# Substitutions in a minibinder against a cupin domain

The target was a cupin type-2 domain-containing protein from Verrucomicrobiota, or possibly one domain of it. Its binding site spanned a set of β-strands and the adjoining loops, including the C-terminal tail.

Target sequence: MSFLNLEQLPFVGMSYEFAGEKQGAPFSAYIVTAKPGQGPPLHTHPYVEVAFTLEGCATITVGEETHEVNDGGIVVIPANTPHRFVNTGDATLRQIGIHASPRFIQTNLA

The binder, a 77-residue miniprotein, met this surface with helices 1 and 3.

Starting sequence: SSKERKARVAKATLLTYIVRKKARELKAAGNVEGARKLLEGFRGYVRREKKVDDPVLQDYYESLLAEIEAFEAELDQ

A model of the two together, with the target as the first chain:
Amino acid sequence: MSFLNLEQLPFVGMSYEFAGEKQGAPFSAYIVTAKPGQGPPLHTHPYVEVAFTLEGCATITVGEETHEVNDGGIVVIPANTPHRFVNTGDATLRQIGIHASPRFIQTNLA
Amino acid sequence: SSKERKARVAKATLLTYIVRKKARELKAAGNVEGARKLLEGFRGYVRREKKVDDPVLQDYYESLLAEIEAFEAELDQ
């Protein structure tokens, strides 16, 4: 059993990284705190990801579709599906991306 | 507008993918100058798009310029 605070997790780019393998959990998570205009490049994972938008506005690309999501938006991203988000709001985007794997595995598309 | 923001981000996402892919191919073929010129041209495109009268898109394009710079540094390794 572990008690953690976000500040104990690695912060990389725009996200705190919860690596489930280090904590004995069967999943990993990005806890996103993205400034306006921030987002990862287009990429894939060999597992499903579910992104929960808690605050702000994101433009999310999944496959060939692009949609805006706001507070309460939930996006299910199938395995091996190209995707990315961009904070297209004027405030901090807060999002939790749950990865169905104890390890982060990412293939950037270029 | 929300529609314009979506359209611009979708287009820039596709173009960034195409440009990065081509830059890596040029670098792998030994054509470093070709890769550099391609990325300079793409920066020019992004700078022109950043002139849009929308502060949110201006921030987005500024972040994209930073991403291009980071990508160039990665290629030079």

All structures and outcomes here are a structural model's predictions, plausible but untested by experiment. Each round was built on, and compared with, the best variant so far, called the working design.

## Round 1: Val56Ala

Val56, on binder helix 3, rested against the target's Thr88, Gly89 and Asp90. Carrying Val56Ala, the binder was predicted to interact far more weakly and could not be placed reliably. Alanine probably left too little side chain to pack against this loop, and valine stayed.

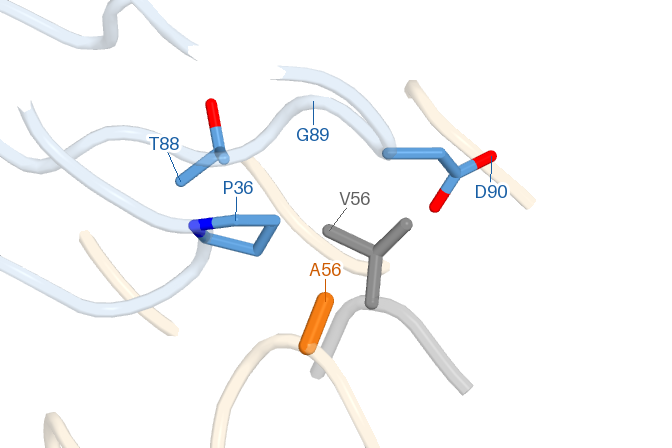
Val56Ala beside target Pro36, Thr88, Gly89 and Asp90, with the old side chain gray, the new one orange and target residues blue. Dashes in these pictures mark polar contacts in a single prediction; the description keeps to bonds found in a majority of the models.

## Round 2: Ser2Leu

Ser2, on binder helix 1, hydrogen-bonded to the target's Glu68. With Ser2Leu, the modelled complex was about as stable as before. Leucine lay against target Cys57 instead, perhaps trading a polar contact for a nonpolar one of similar worth. Serine was kept.

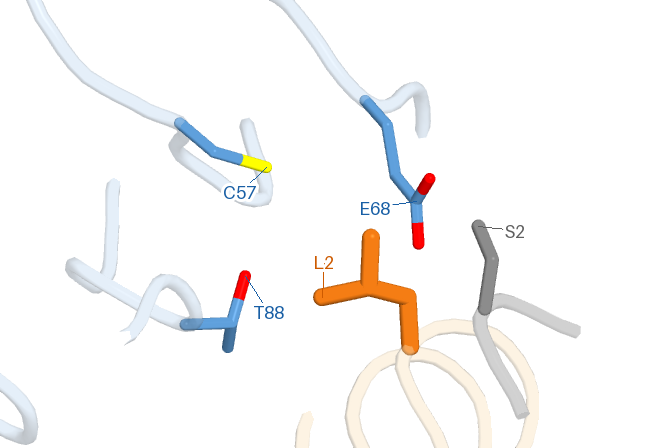
Ser2Leu with target Cys57, Glu68 and Thr88.

## Round 3: Arg5Thr

The binder's Arg5 reached from helix 1 to hydrogen-bond with the backbone of target Thr88. Arg5Thr amounted to a large downgrade in predicted binding, leaving no trustworthy arrangement of the complex. Threonine was presumably too short to span that gap, and arginine remained.

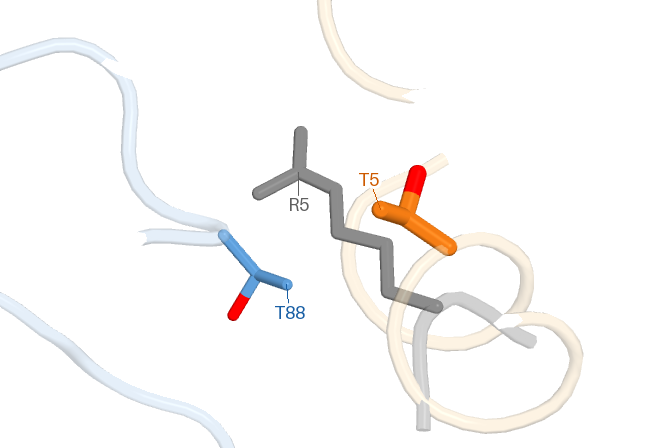
Arg5Thr with target Thr88.

## Round 4: Glu74Ser

Glu74, late in binder helix 3, had no lasting contact with the target. The Glu74Ser variant was predicted to bind about as tightly as the working design. Serine found no steady partner either, which may explain the indifference, and the working design was unchanged.

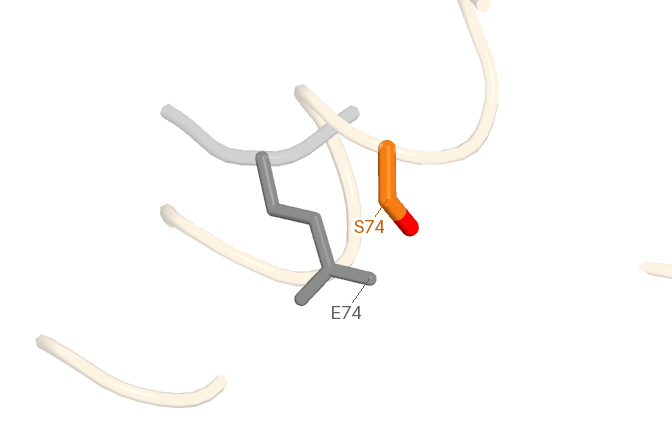
Glu74Ser, with no target residue near enough to draw.

## Round 5: Asp59Val and Phe71Met

On binder helix 3, Asp59 only grazed the target's Pro36 and Gly37, while Phe71 had no steady target partner. Together, Asp59Val and Phe71Met seemed to help predicted binding, and both entered the working design.

Val59 settled against target Gly37, whereas Met71 made no sustained contact. Elsewhere, binder Thr13 gained packing against target Thr61 but lost its hydrogen bond to target Arg84. Glycine leaves its backbone exposed, and valine can plausibly cover it more cheaply than a carboxylate that must shed water. This round alone could not apportion the credit.

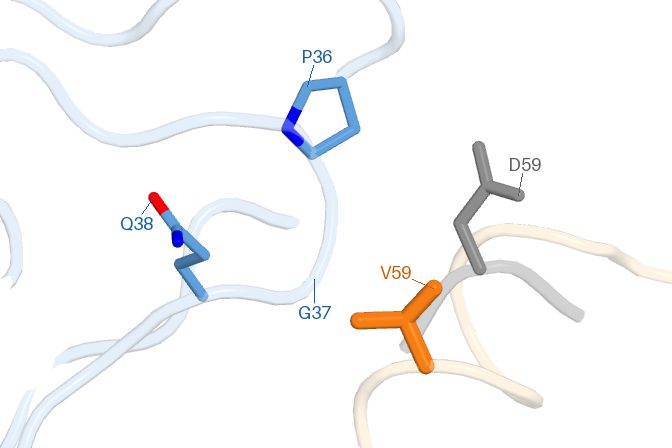
Asp59Val with target Pro36, Gly37 and Gln38.

## Round 6: Thr13Ile and Val56Asp

Binder Thr13, on helix 1, lay against target Thr61 and Arg84, and binder Val56 now touched target Pro36 and Thr88. For predicted binding, Thr13Ile with Val56Asp was severely detrimental, and the pair was dropped. No dependable pose emerged. Putting a charge where valine had packed was a likely cost, though losing the threonine hydroxyl may also have mattered.

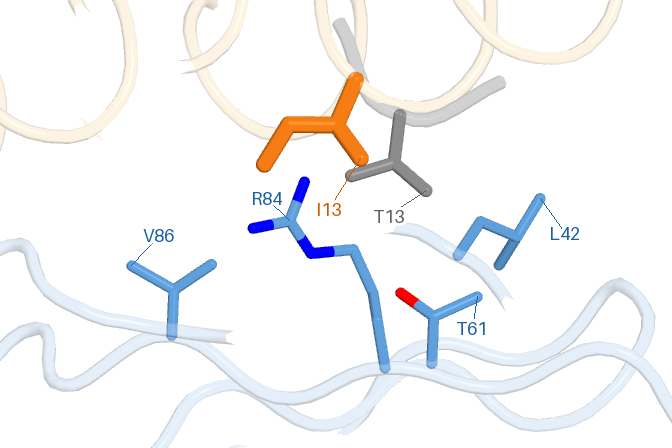
Thr13Ile, overlaid on the earlier pose, with target Leu42, Thr61, Arg84 and Val86.

## Round 7: Val56Arg

The binder's Val56 bridged two target loops, at Pro36 and Thr88. Carrying Val56Arg, the binder formed a far weaker modelled interaction, with no convincing placement. A long, charged side chain probably could not fit where the compact valine had, and it was rejected.

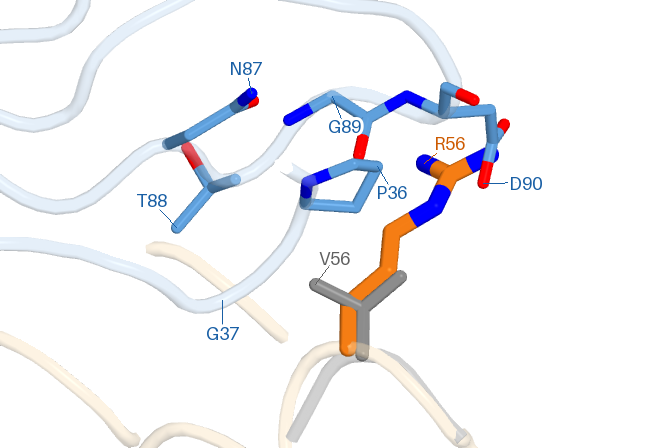
Val56Arg, overlaid on the earlier pose, with target Pro36, Gly37 and Asn87 through Asp90.

## Round 8: Lys6Gly and Val56Phe

Binder Lys6, on helix 1, leaned on target Thr66, while binder Val56 still met target Pro36 and Thr88. With Lys6Gly and Val56Phe, the computed complex was much less stable and its geometry uncertain. Glycine may have loosened the helix, or phenylalanine may have crowded the loops. The effects could not be separated, and neither substitution was kept.

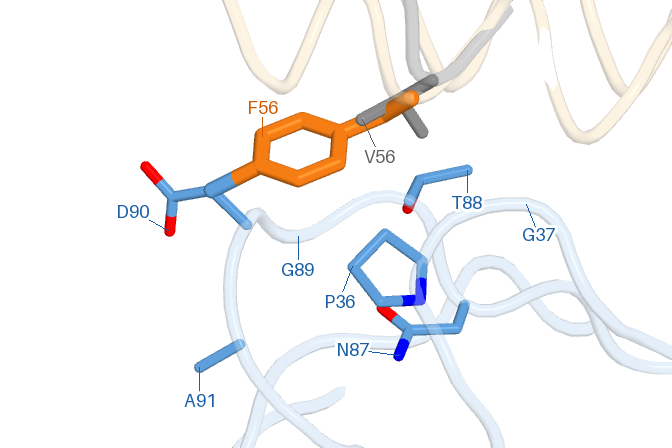
Val56Phe with target Pro36, Gly37 and Asn87 through Ala91.

## Round 9: Val59Ala

The binder's Val59 covered target Gly37. Val59Ala was a major downgrade in predicted binding, so valine stayed. Like the earlier aspartate, alanine only brushed target Pro36 and Gly37. This suggested that being uncharged was not enough: the position also needed the nonpolar bulk to reach the loop.

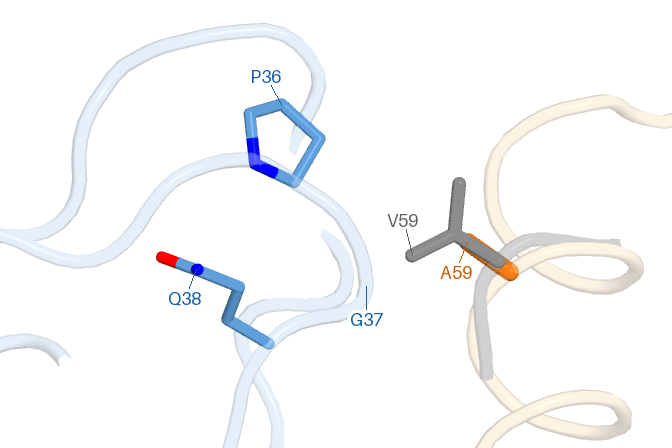
Val59Ala with target Pro36, Gly37 and Gln38.

## Round 10: Thr13Gln

Binder Thr13 sat against the target's strands at Thr61 and Arg84. The Thr13Gln variant was predicted to bind more loosely and was set aside. Glutamine hydrogen-bonded to target Arg84 but gave up Thr61, and the bond from binder Ser2 to target Glu68 also disappeared. The new hydrogen bond apparently did not repay the altered packing.

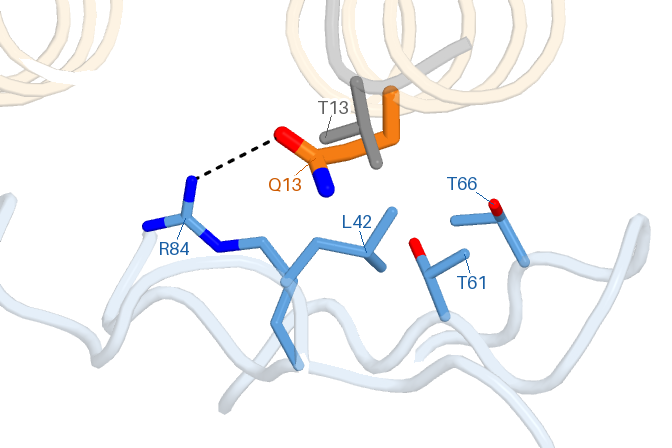
Thr13Gln with target Leu42, Thr61, Thr66 and Arg84.

## Round 11: Thr13Lys

Thr13Lys replaced the same binder threonine, next to target Thr61 and Arg84. It seemed to hurt predicted binding badly and gave no reliable complex, so threonine was retained. Lysine was probably too long, as glutamine may have been, and also brought positive charge close to the target's arginine.

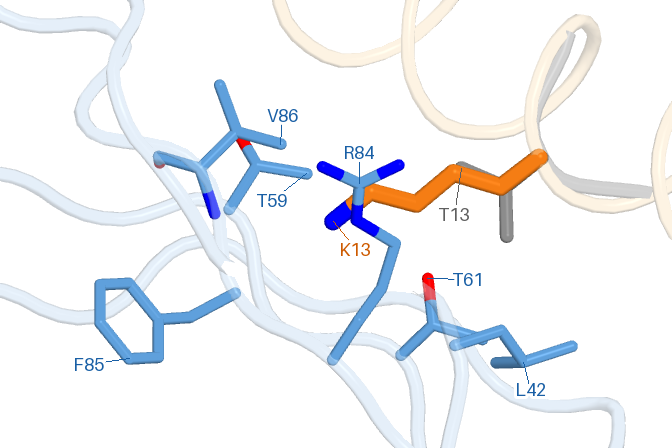
Thr13Lys, overlaid on the earlier pose, with target Thr59, Thr61, Arg84 and Val86.

## Round 12: Arg20Phe

Arg20, on binder helix 1, lay along the target's Leu109 and Ala110 and hydrogen-bonded to the Leu109 backbone. For predicted binding, Arg20Phe was beneficial, and it was carried forward. Phenylalanine touched both residues without the hydrogen bond, suggesting that their nonpolar side chains were better matched by an aromatic ring.

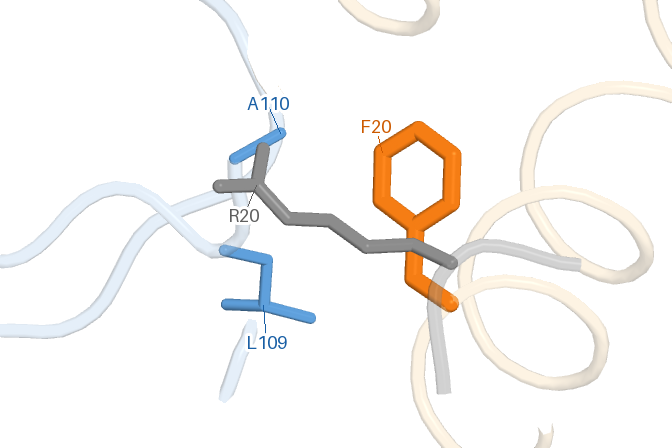
Arg20Phe with target Leu109 and Ala110.

## Round 13: Phe20Met and Tyr60Lys

Binder Phe20 covered target Leu109 and Ala110, and Tyr60, on binder helix 3, rested on target Arg84 and Val86. Carrying Phe20Met and Tyr60Lys, the binder had a far weaker predicted interaction and no well-defined position. Losing either ring, or placing lysine beside the arginine, could have been responsible. Both substitutions were discarded.

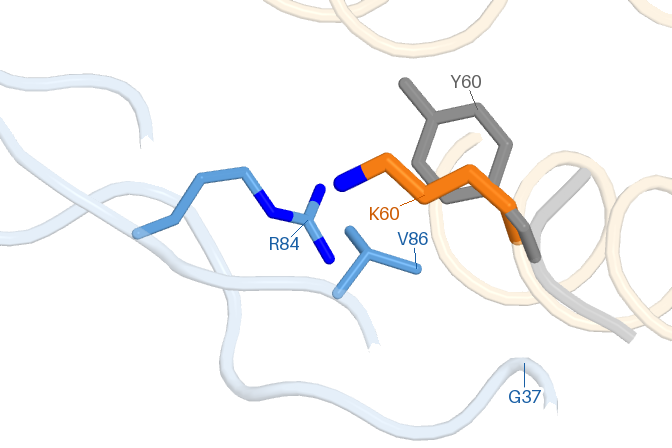
Tyr60Lys, overlaid on the earlier pose, with target Gly37, Arg84 and Val86.

## Round 14: Tyr60Phe

Tyr60Phe removed just the hydroxyl from the binder ring lying over target Arg84 and Val86. The modelled complex became more stable, and this variant became the working design. Phenylalanine kept both contacts, and binder Met71 now reached target Ala110. The hydroxyl may have been costly to bury, although the local contacts did not explain the gain.

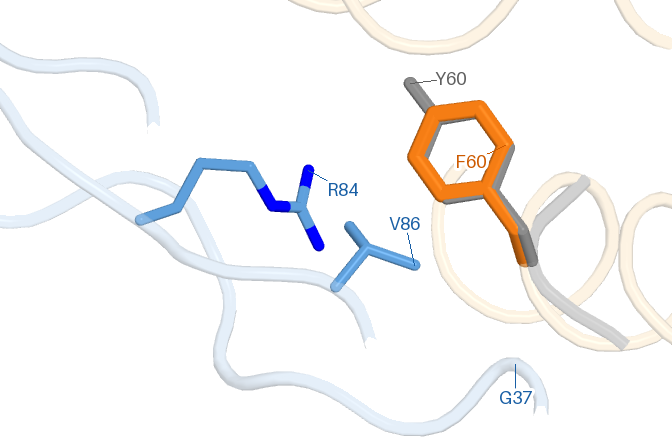
Tyr60Phe with target Gly37, Arg84 and Val86.

## Round 15: Ala70Thr and Glu74Ser

On binder helix 3, Ala70 touched target Ala110, and Glu74 now skimmed target Leu109 and Ala110. Ala70Thr with Glu74Ser was an upgrade in predicted binding, and both were adopted.

Thr70 kept the contact with target Ala110, Ser74 had no steady partner, and binder Thr16 gained contact with target Leu42. Threonine may have filled the space by the tail better, while removing glutamate may have eased repulsion from the target's terminal carboxylate. Glu74Ser alone had been neutral, but in a different background, so the credit remained uncertain.

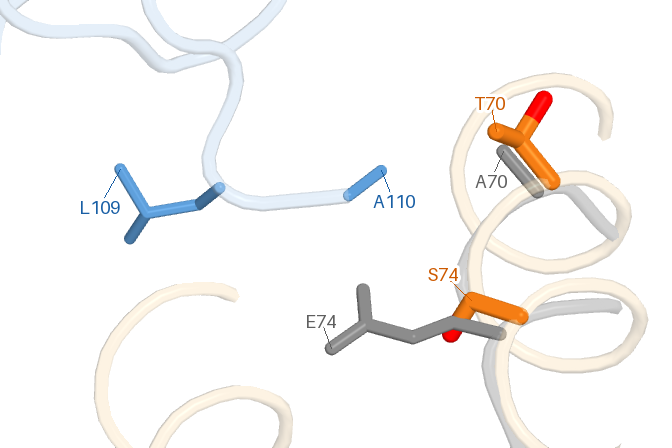
Ala70Thr and Glu74Ser with target Leu109 and Ala110.

## Round 16: Tyr17Trp

Tyr17, on binder helix 1, nestled against target Pro82 and Leu109. The Tyr17Trp variant was predicted to bind much like the working design, so tyrosine stayed. Tryptophan kept both contacts and reached target Leu42, but binder Thr16 lost that same partner, so the changes may have cancelled.

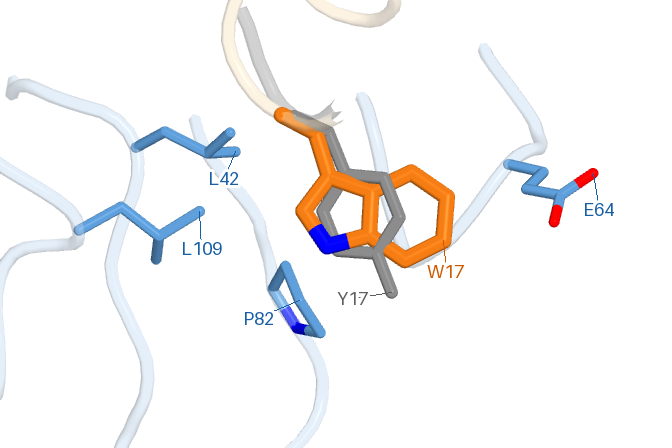
Tyr17Trp with target Leu42, Glu64, Pro82 and Leu109.

## The final design

The best design came from round 15 and carried Arg20Phe, Asp59Val, Tyr60Phe, Ala70Thr, Phe71Met and Glu74Ser. Its predicted binding was far better than the starting design's, and its interface was modelled with confidence.

Final sequence: SSKERKARVAKATLLTYIVFKKARELKAAGNVEGARKLLEGFRGYVRREKKVDDPVLQVFYESLLAEIETMEASLDQ

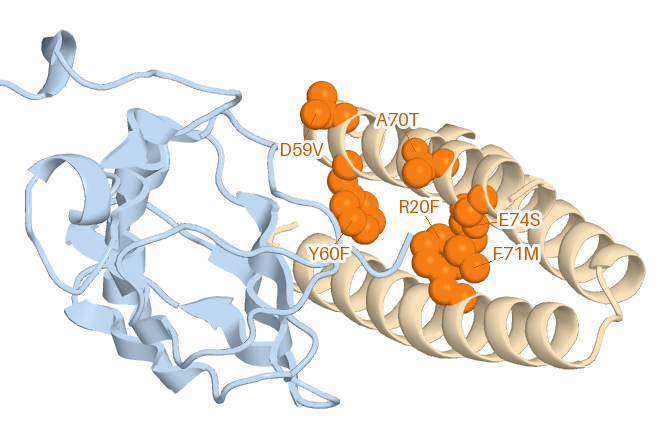
The final complex, with the target pale blue, the binder pale orange and side chains that differ from the start as orange spheres.

## What this target wants from a binder

On binder helix 3, the predictions favored compact nonpolar side chains against the target's loops: Val56 at Pro36 and Thr88, and Val59 over Gly37. They preferred phenylalanine to tyrosine at position 60, over target Arg84 and Val86. Binder Glu67, never varied, formed a salt bridge with that arginine.

On helix 1, they favored the reach of Arg5, which in the final model bonded to the backbone of target Thr88 and paired with target Asp90. They also favored a small threonine at 13 and accepted tyrosine or tryptophan at 17. The target's tail suited binder Phe20, with Arg24, Thr70 and Met71 alongside.

The predictions argued against alanine at binder positions 56 or 59, arginine at 56, threonine at 5, and long polar or positive side chains at 13. At both 13 and 20, close packing appeared to be worth more than an extra hydrogen bond.